Designing a minibinder against an outer membrane protein

The target is an outer membrane protein from Pseudomonadota: MKHTTLFSTLAAAIALGLASQPATALEKGDLLLRFGLANVSPNDGSSGGAGDNDAVGVEDDTQPFINVTWMLSDNLGLDVLGATPFTHDITLEGSGKIAETEQLPPTVGLQYHFTPQSNVRPYVGAGINYTTFFNEKATAVIDSISLDDSWGLAAQAGVDVDINRDWFFNADLRYMQIDTTAKTNLAEDIDVDIDPWVISLGVGMTF

The starting binder is: RRPRRSPARRELKAALLPAMIELIRAFVLAFRNPKKKDGDEEEFLRAWFGLQRRIAARIAEVLSERQ

Here is the predicted structure of the unmutated complex.
């Protein structure tokens, strides 16, 4: 049997199994509240001064998230993502950790839910991310550091799966354009591309 | 459709939706001038923390009614 036919059969069986559960269905006007844990995993790069040749690294972090989505139609929702501040270590090749920062990456966008009447509701989405940095702390390697705010595009894909009449499970993958300029006591500013993958797992309810 | 939501859920929705609309309004205002840091970004962050506070307060209120 060809792999394509096997995958189609397996997908159909999973969908039938999940569809046998009580459905909560999404409708225009519903408000979705999701919460859980989000991991911000940078795809870091850098240039300029000491940051040339991608010398600057930004480490990942995991924090609680809250996501609120207002269904503007049965399929389309207006989405707001936030989290408690993430803390990221900043590293430099040859020196190790040179700083740490906190950041908030609130994101506003739209989600399109493909099967709103099902207990398994995959969705895709796009939006705008705003990221602000604060509490920047340098180590002994440098004297000071600050990071500029960032505005960028965001994309997401995820799924809500009903657990029971009250709750659903959520998994979500986002990509966010987050680019900043690190200003230090060194001679040149450093351009830092963070551009993270954000993986979220949690639960939610509909109002 | 399905009128299974409790009075507490209806009250929470009534509080959350205006907060979300205010948050989105503040976000749009901040986005209109993204290269100039001003009060609009601070207003958005205030709205975001306001939403979180509303959620936490309503959950705590619901839980305290059971005592």
């Amino acid at each position: 049997m060809k792999h394509t036919t096997l995958f189609s059969t397996l997908a159909a069986a999973i969908a039938l199994g999940l569809a046998s559960q009580p459905a909560t269905a999404l409708e225009k006007g519903d408000l979705l509240l999701r919460f859980g844990l989000a991991n911000v995993s940078p795809n870091d790069g850098s240039s300029g001064g000491a940051g040339d040749n991608d010398a600057v690294g930004v480490e990942d972090d995991t924090q609680p998230f809250i996501n609120v989505t207002w269904m503007l139609s049965d399929n389309l929702g207006l989405d707001v993502l936030g989290a408690t501040p993430f803390t990221h270590d900043i590293t430099l090749e040859g020196s190790g950790k040179i700083a740490e920062t906190e950041q908030l990456p609130p994101t506003v966008g739209l989600q399109y839910h493909f099967t709103p009447q099902s207990n398994v509701r995959p969705y895709v989405g796009a939006g705008i991310n705003y990221t602000t940095f604060f509490n920047e702390k340098a180590t002994a390697v440098i004297d000071s550091i600050s990071l500029d705010d960032s505005w960028g595009l965001a994309a997401q894909a995820g799924v809500d799966v009903d657990i029971n009449r009250d709750w659903f499970f959520n998994a979500d993958l986002r990509y966010m354009q987050i680019d900043t300029t690190a200003k230090t006591n060194l001679a040149e500013d450093i351009d830092v591309d963070i551009d993270p993958w954000v993986i979220s797992l949690g639960v939610g309810m509909t109002f | 459709r399905r009128p299974r939501r409790s009075p507490a859920r209806r009250e929470l929705k009534a509080a959350l939706l205006p907060a979300m609309i205010e948050l989105i309004r503040a976000f749009v205002l901040a986005f209109r001038n993204p290269k100039k840091k001003d009060g609009d970004e601070e207003e958005f962050l205030r709205a975001w923390f306001g939403l979180q506070r509303r959620i936490a307060a309503r959950i705590a209120e619901v839980l305290s009614e059971r005592q």

Every structure here is computed, and every verdict on binding comes from a prediction rather than a measurement.

1. The starting binder is our reference until a design improves on it. In R1→Q/I21→L/E41→K/F44→V, binder R1 has no lasting partner beforehand, I21 touches target W70, E41 target Y130, and F44 target P106 and Y130. The predicted binding call is essentially no change, so the reference stays. K41 hydrogen-bonds to target T132 and the F133 backbone, while Q1, L21 and V44 only graze the target. New bonds may offset lost packing.

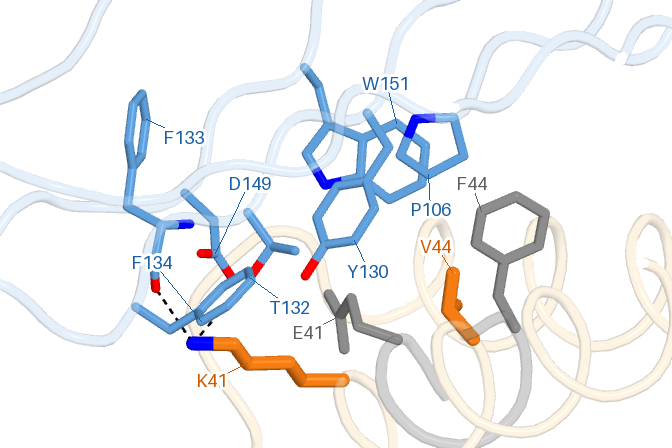
E41→K/F44→V near target P106, Y130 and T132, with old side chains gray, new ones orange and target residues blue. Each close-up shows one of several predicted models, with close polar atoms joined by dashes; the text goes by what most predictions agree on, which may be fewer bonds.

2. L16→I/I21→T/F31→W/L45→N replaces binder residues lying against target L31, W70, I128/W151 and T132, respectively. Swapped into the reference, these substitutions impair predicted binding. The binder cannot be placed reliably, so contacts offer no explanation.

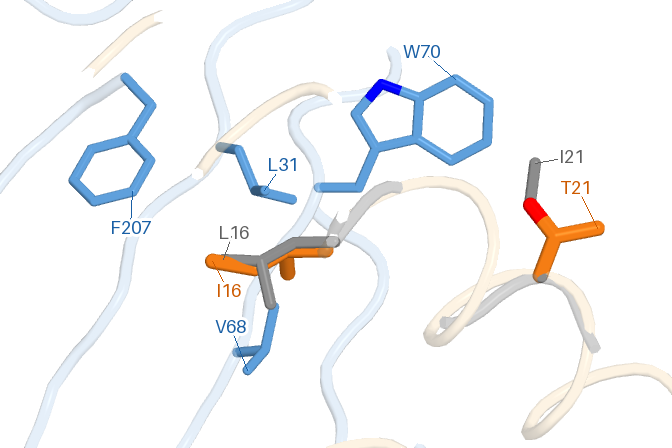
L16→I/I21→T laid onto the reference pose, beside target L31, V68, W70 and F207.

3. K13→Q/E41→Y removes a lysine that bonds to the target G29 backbone and rests on target L31 and F207, plus the glutamate beside target Y130. Put simply, this binder is expected to stick far less tightly. No dependable pose emerges; losing the lysine's anchorage or adding bulk at 41 could be responsible.

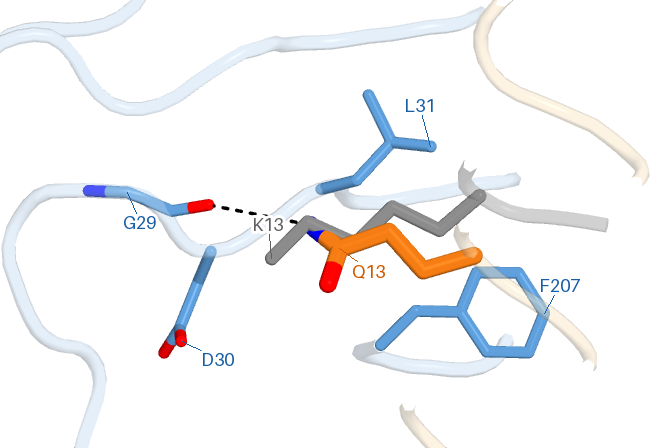
K13→Q beside target G29, L31 and F207.

4. A30→H/E41→R alters both helices, where A30 touches target W151 and E41 target Y130. In the modelled complex, the pair enhances affinity and becomes the reference. H30 keeps the W151 contact and hydrogen-bonds to target Y130, while R41 bonds to target T132 and the F133 backbone. Both plausibly help by satisfying polar groups around an aromatic patch.

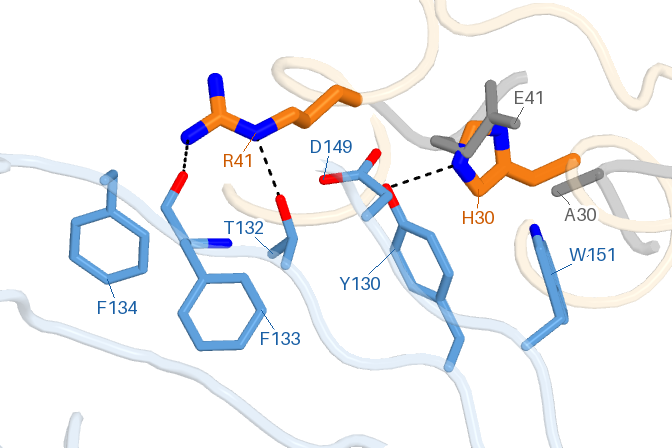
A30→H/E41→R among target Y130, T132, F133 and W151.

5. In L17→K/F44→Y, the outgoing leucine contacts target L31 and W70, and the phenylalanine target P106 and Y130. It would seem that predicted affinity ends up much lower. The pose is uncertain, but a charge or a hydroxyl may be poorly accommodated on these largely nonpolar surfaces.

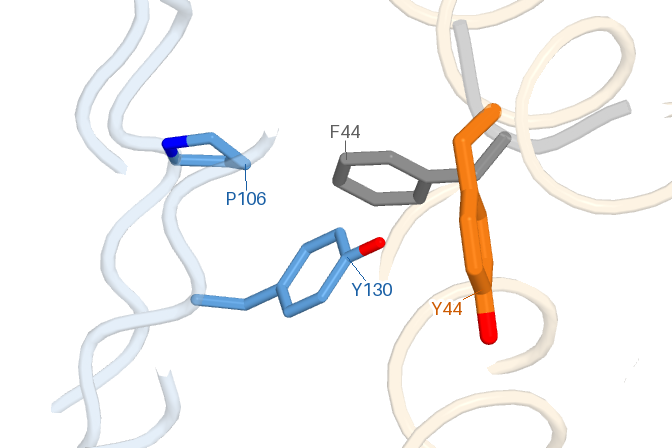
F44→Y beside target P106 and Y130.

6. F31→I/L45→Q exchanges a ring resting on target I128 and W151 and a leucine that skims target L104 and T132. The computed binding call is a large loss, with no trustworthy placement. Isoleucine branches close to the backbone and might fit poorly here, though the glutamine cannot be excluded.

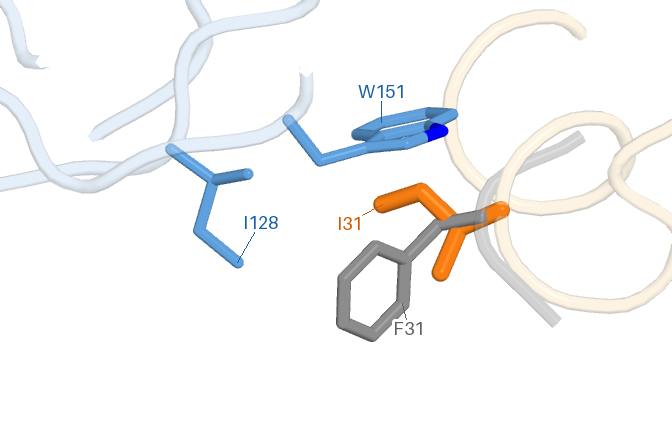
F31→I beside target I128 and W151.

7. M20→Y/H30→T changes the first helix, where M20 spans target V68, T69, W70 and L78 through V80, and H30 bonds to target Y130. Introduced into the reference, the pair weakens modelled binding. Y20 bonds to the target L78 backbone but loses T69 and D79; T30 retains packing without the hydrogen bond. A flexible methionine may follow these strands better than a rigid ring.

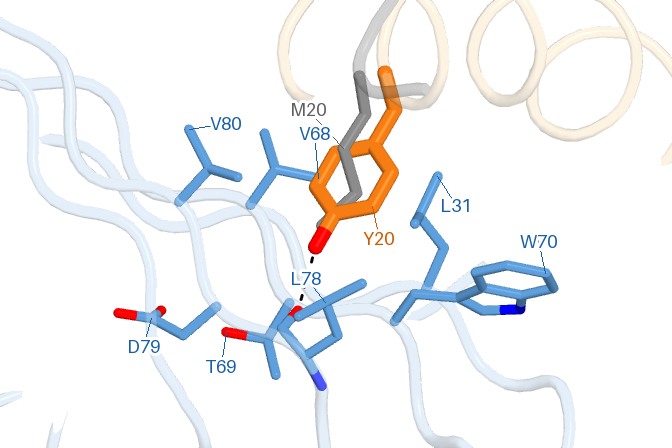
M20→Y over target V68, W70, L78 and V80.

8. R2→P/F31→L/R41→K/R58→A replaces R2, salt-bridged to target E27 and D30; F31, on target I128 and W151; R41, bonded to target T132 and F133; and the unengaged R58. Put simply, the binder is predicted to hold more tightly, and all four substitutions carry forward. K41 keeps the T132 bond and pairs with target D149, while binder L31 retains target W151. P2 and A58 lack steady partners, but binder R4 takes over target E27. The new charge pairs may explain the gain.

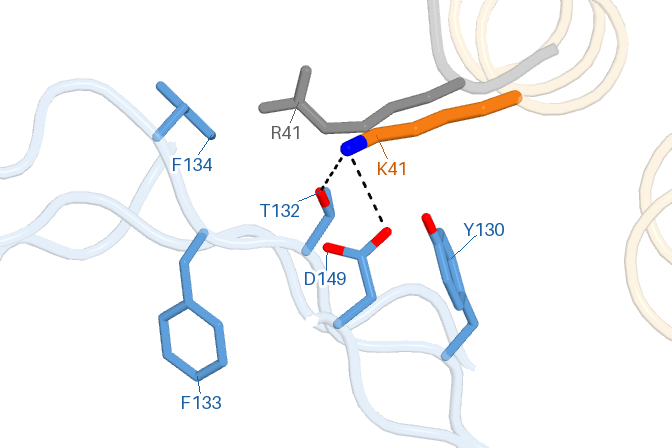
R41→K near target T132, F133 and D149.

9. H30→F/K41→L puts nonpolar side chains where H30 bonds to target Y130 and K41 to target T132 and D149. For the modelled complex, this is a strongly affinity-reducing change. No reliable pose is found, perhaps because neither replacement can supply those polar links.

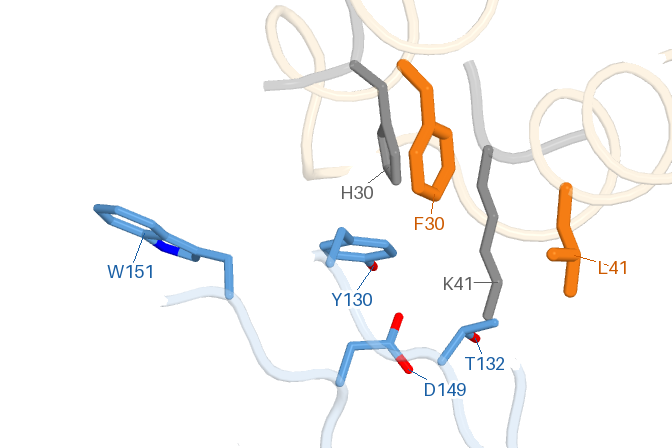
H30→F/K41→L near target Y130, T132, D149 and W151.

10. P3→L/I59→E changes a loop proline without steady contacts and a second-helix isoleucine on target L33 and F35. Computed affinity appears to come out lower. Binder L3 stays unengaged, E59 keeps only target F35, and binder R4 loses its salt bridge to target E27. A carboxylate probably suits this greasy patch poorly.

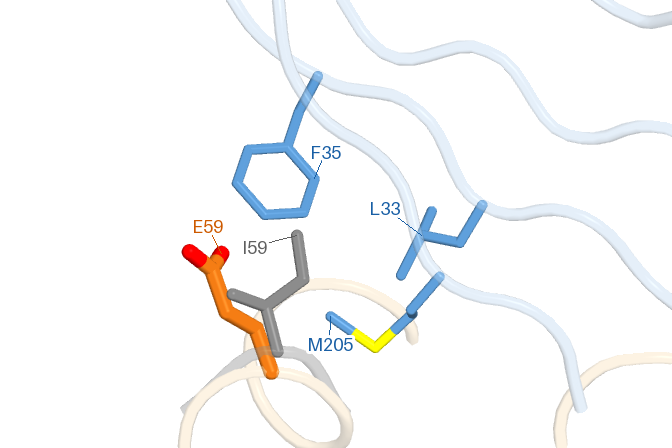
I59→E beside target L33, F35 and M205.

11. In R5→F/F27→I, the original arginine contacts target T206 and F207, and the phenylalanine reaches target V108, I128, Y130 and W151. The predicted call is a loss of binding. F5 retains just target F207 and I27 just target W151, suggesting that isoleucine is too short to bridge the patch, although the loop change may contribute.

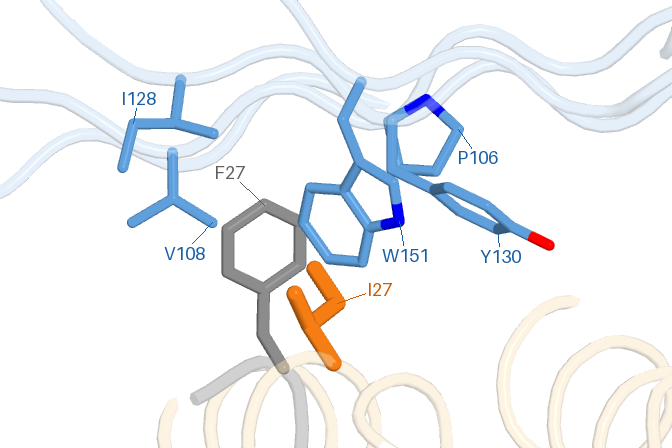
F27→I among target V108, I128, Y130 and W151.

12. I24→Y/H30→Y enlarges binder I24, which sits on target L78 and V80, and H30, which meets target Y130 and W151. Placed in the reference, the tyrosines severely impair predicted binding. Y24 loses target V80, and Y30 loses target W151 and the hydrogen bond. The larger rings may simply fit badly.

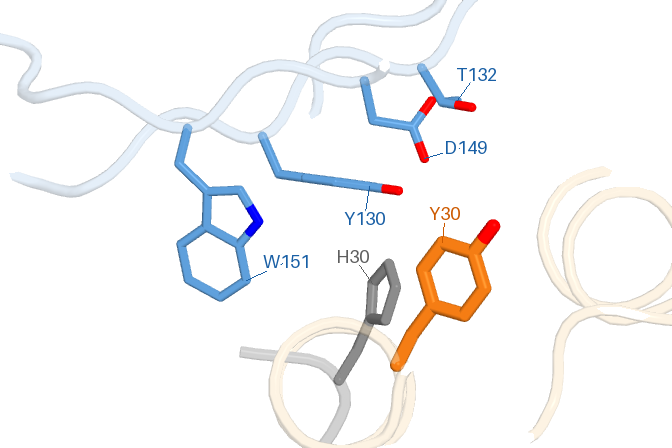
H30→Y near target Y130 and W151.

13. H30→F/I55→P replaces that same histidine and an isoleucine touching target L33, I66 and V68. In short, the binder is expected to stick much more weakly. F30 packs without bonding to target Y130, and P55 loses target V68. Proline, lacking a backbone NH, may also disturb the second helix.

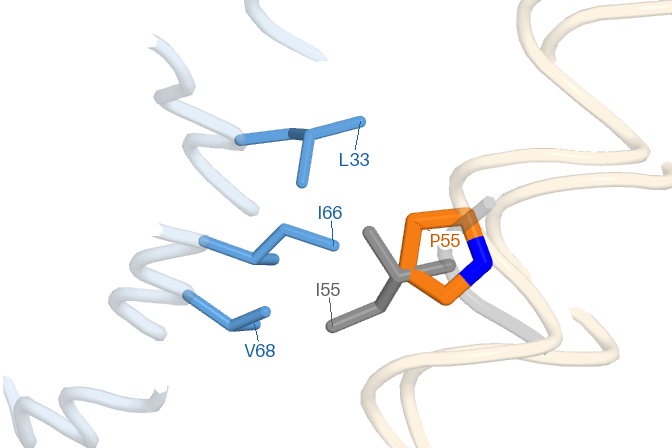
I55→P beside target L33, I66 and V68.

14. I24→V/W48→N shrinks binder I24, on target L78 and V80, and W48, on target G82 and P106. In the computed complex, this variant enhances affinity, and it becomes the reference. V24 now touches target L78 and V108, while N48 merely brushes target P106. Less bulk might let the helices settle better, but the contacts do not clearly explain the gain.

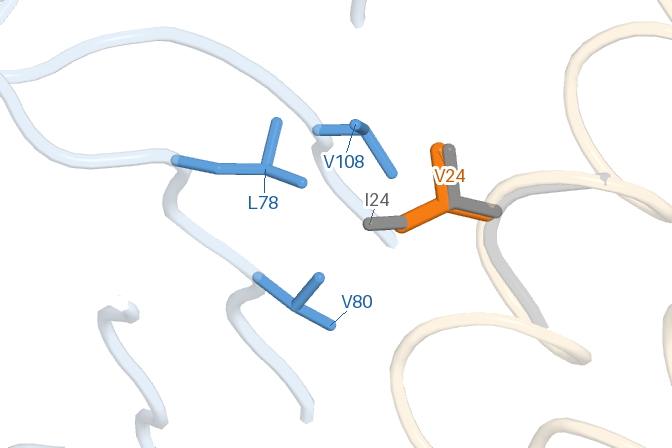
I24→V near target L78, V80 and V108.

15. R1→Q/M20→K changes the binder's unengaged first residue and the methionine spread across target V68, T69, W70, L78 and V80. It would seem that predicted affinity falls steeply, and the pose becomes unreliable. Since R1→Q was tolerated in design 1, the likelier cause is a charge in the hydrophobic centre of the interface.

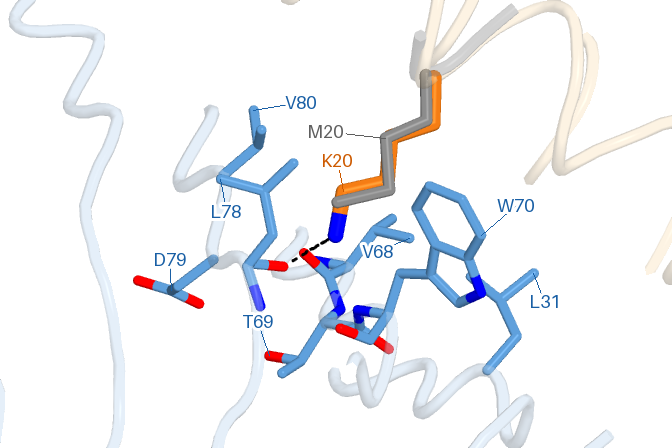
M20→K over target V68, W70, L78 and V80.

16. M20→N/L31→F/K41→L/F44→M replaces that methionine along with binder L31, now on target I128 and W151; K41, linked to target T132 and D149; and F44, on target P106 and Y130. The modelled binding call is a heavy loss. F31 and M44 keep their partners, but N20 reaches only target V68 and V80, and L41 forms no polar links. Those two substitutions are the likelier causes.

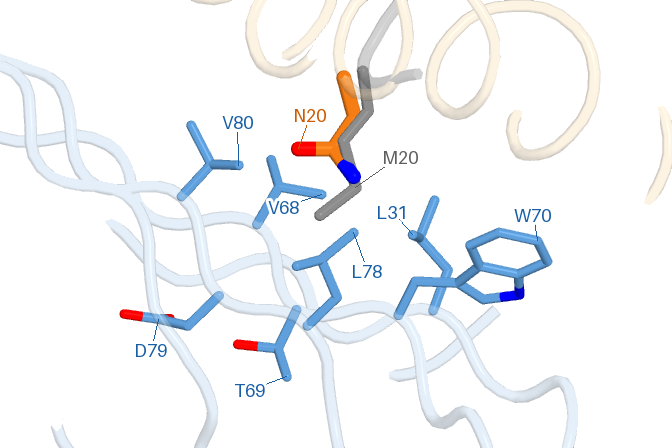
M20→N over target V68, W70, L78 and V80.

17. R5→M/L23→D/L45→K/F49→L replaces binder R5, salt-bridged to target D30; L23, on target V80; L45, grazing target T132; and F49, on target L104. Swapped into the reference, the set hardly alters predicted binding and is not kept. M5 still touches target F207, D23 skims target V80, and K45 and L49 have no lasting partners. These positions seem peripheral, though a new bond from binder K13 to the target F207 backbone may compensate.

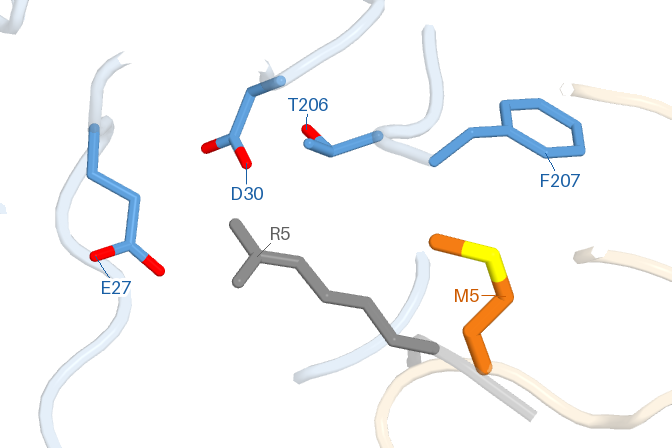
R5→M near target D30, T206 and F207.

18. I55→V/A56→Y changes second-helix neighbours: I55 lies on target L33, I66 and V68, while A56 has no steady contact. Put simply, the binder is predicted to stick more tightly, and both substitutions are kept. V55 retains target L33 and I66, and binder Y56 and Q52 now also meet I66. Fuller enclosure of that hydrophobic side chain may outweigh the contacts given up.

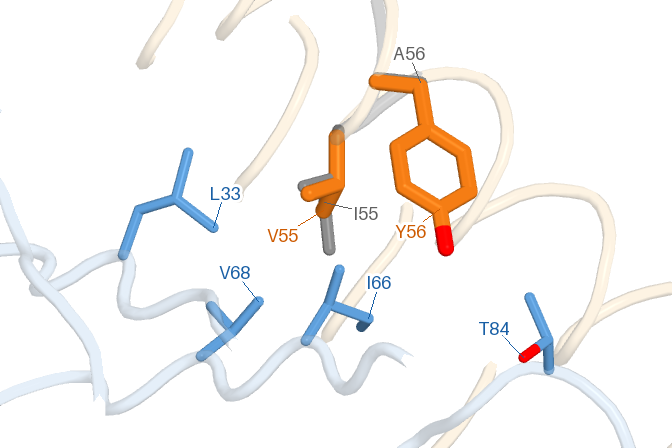
I55→V/A56→Y beside target L33, I66, V68 and T84.

Design 18 is the best overall, with predicted binding far better than at the start. It carries R2→P/I24→V/A30→H/F31→L/E41→K/W48→N/I55→V/A56→Y/R58→A: RPPRRSPARRELKAALLPAMIELVRAFVLHLRNPKKKDGDKEEFLRANFGLQRRVYAAIAEVLSERQ

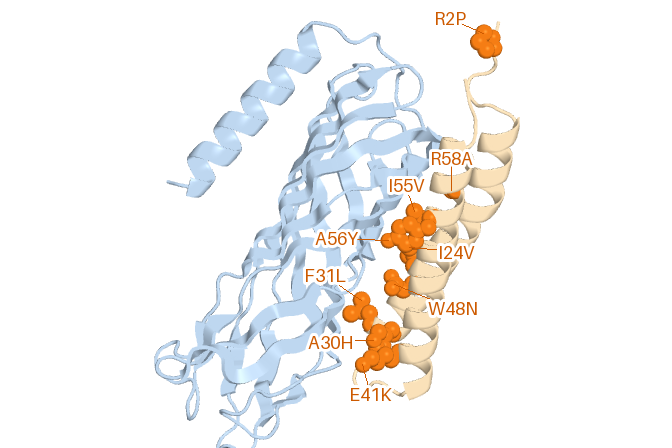
The final complex, with the target pale blue, the binder pale orange and side chains that differ from the start as orange spheres.

The predictions favor a hydrophobic helical face laid across the target's strands. Its centre is flexible M20 over target V68, W70, L78 and V80, with a compact aliphatic residue at binder position 24. Binder F27, L31 and F44 cover the patch around target P106, Y130 and W151, while V55, Y56 and I59 cover target L33, F35 and I66.

Around that face, they favor specific polar partners: histidine at binder position 30 for target Y130, and a positive residue at 41, where lysine reaches both target T132 and D149. At the other end, binder R9 and K13 bond to the target backbone and rest on target F207.

They disfavor charge at binder positions 17, 20 and 59, large aromatic replacements at 24 and 30, leucine at 41, and proline within the second helix. Because every design combines substitutions, each of these single-position preferences remains an inference.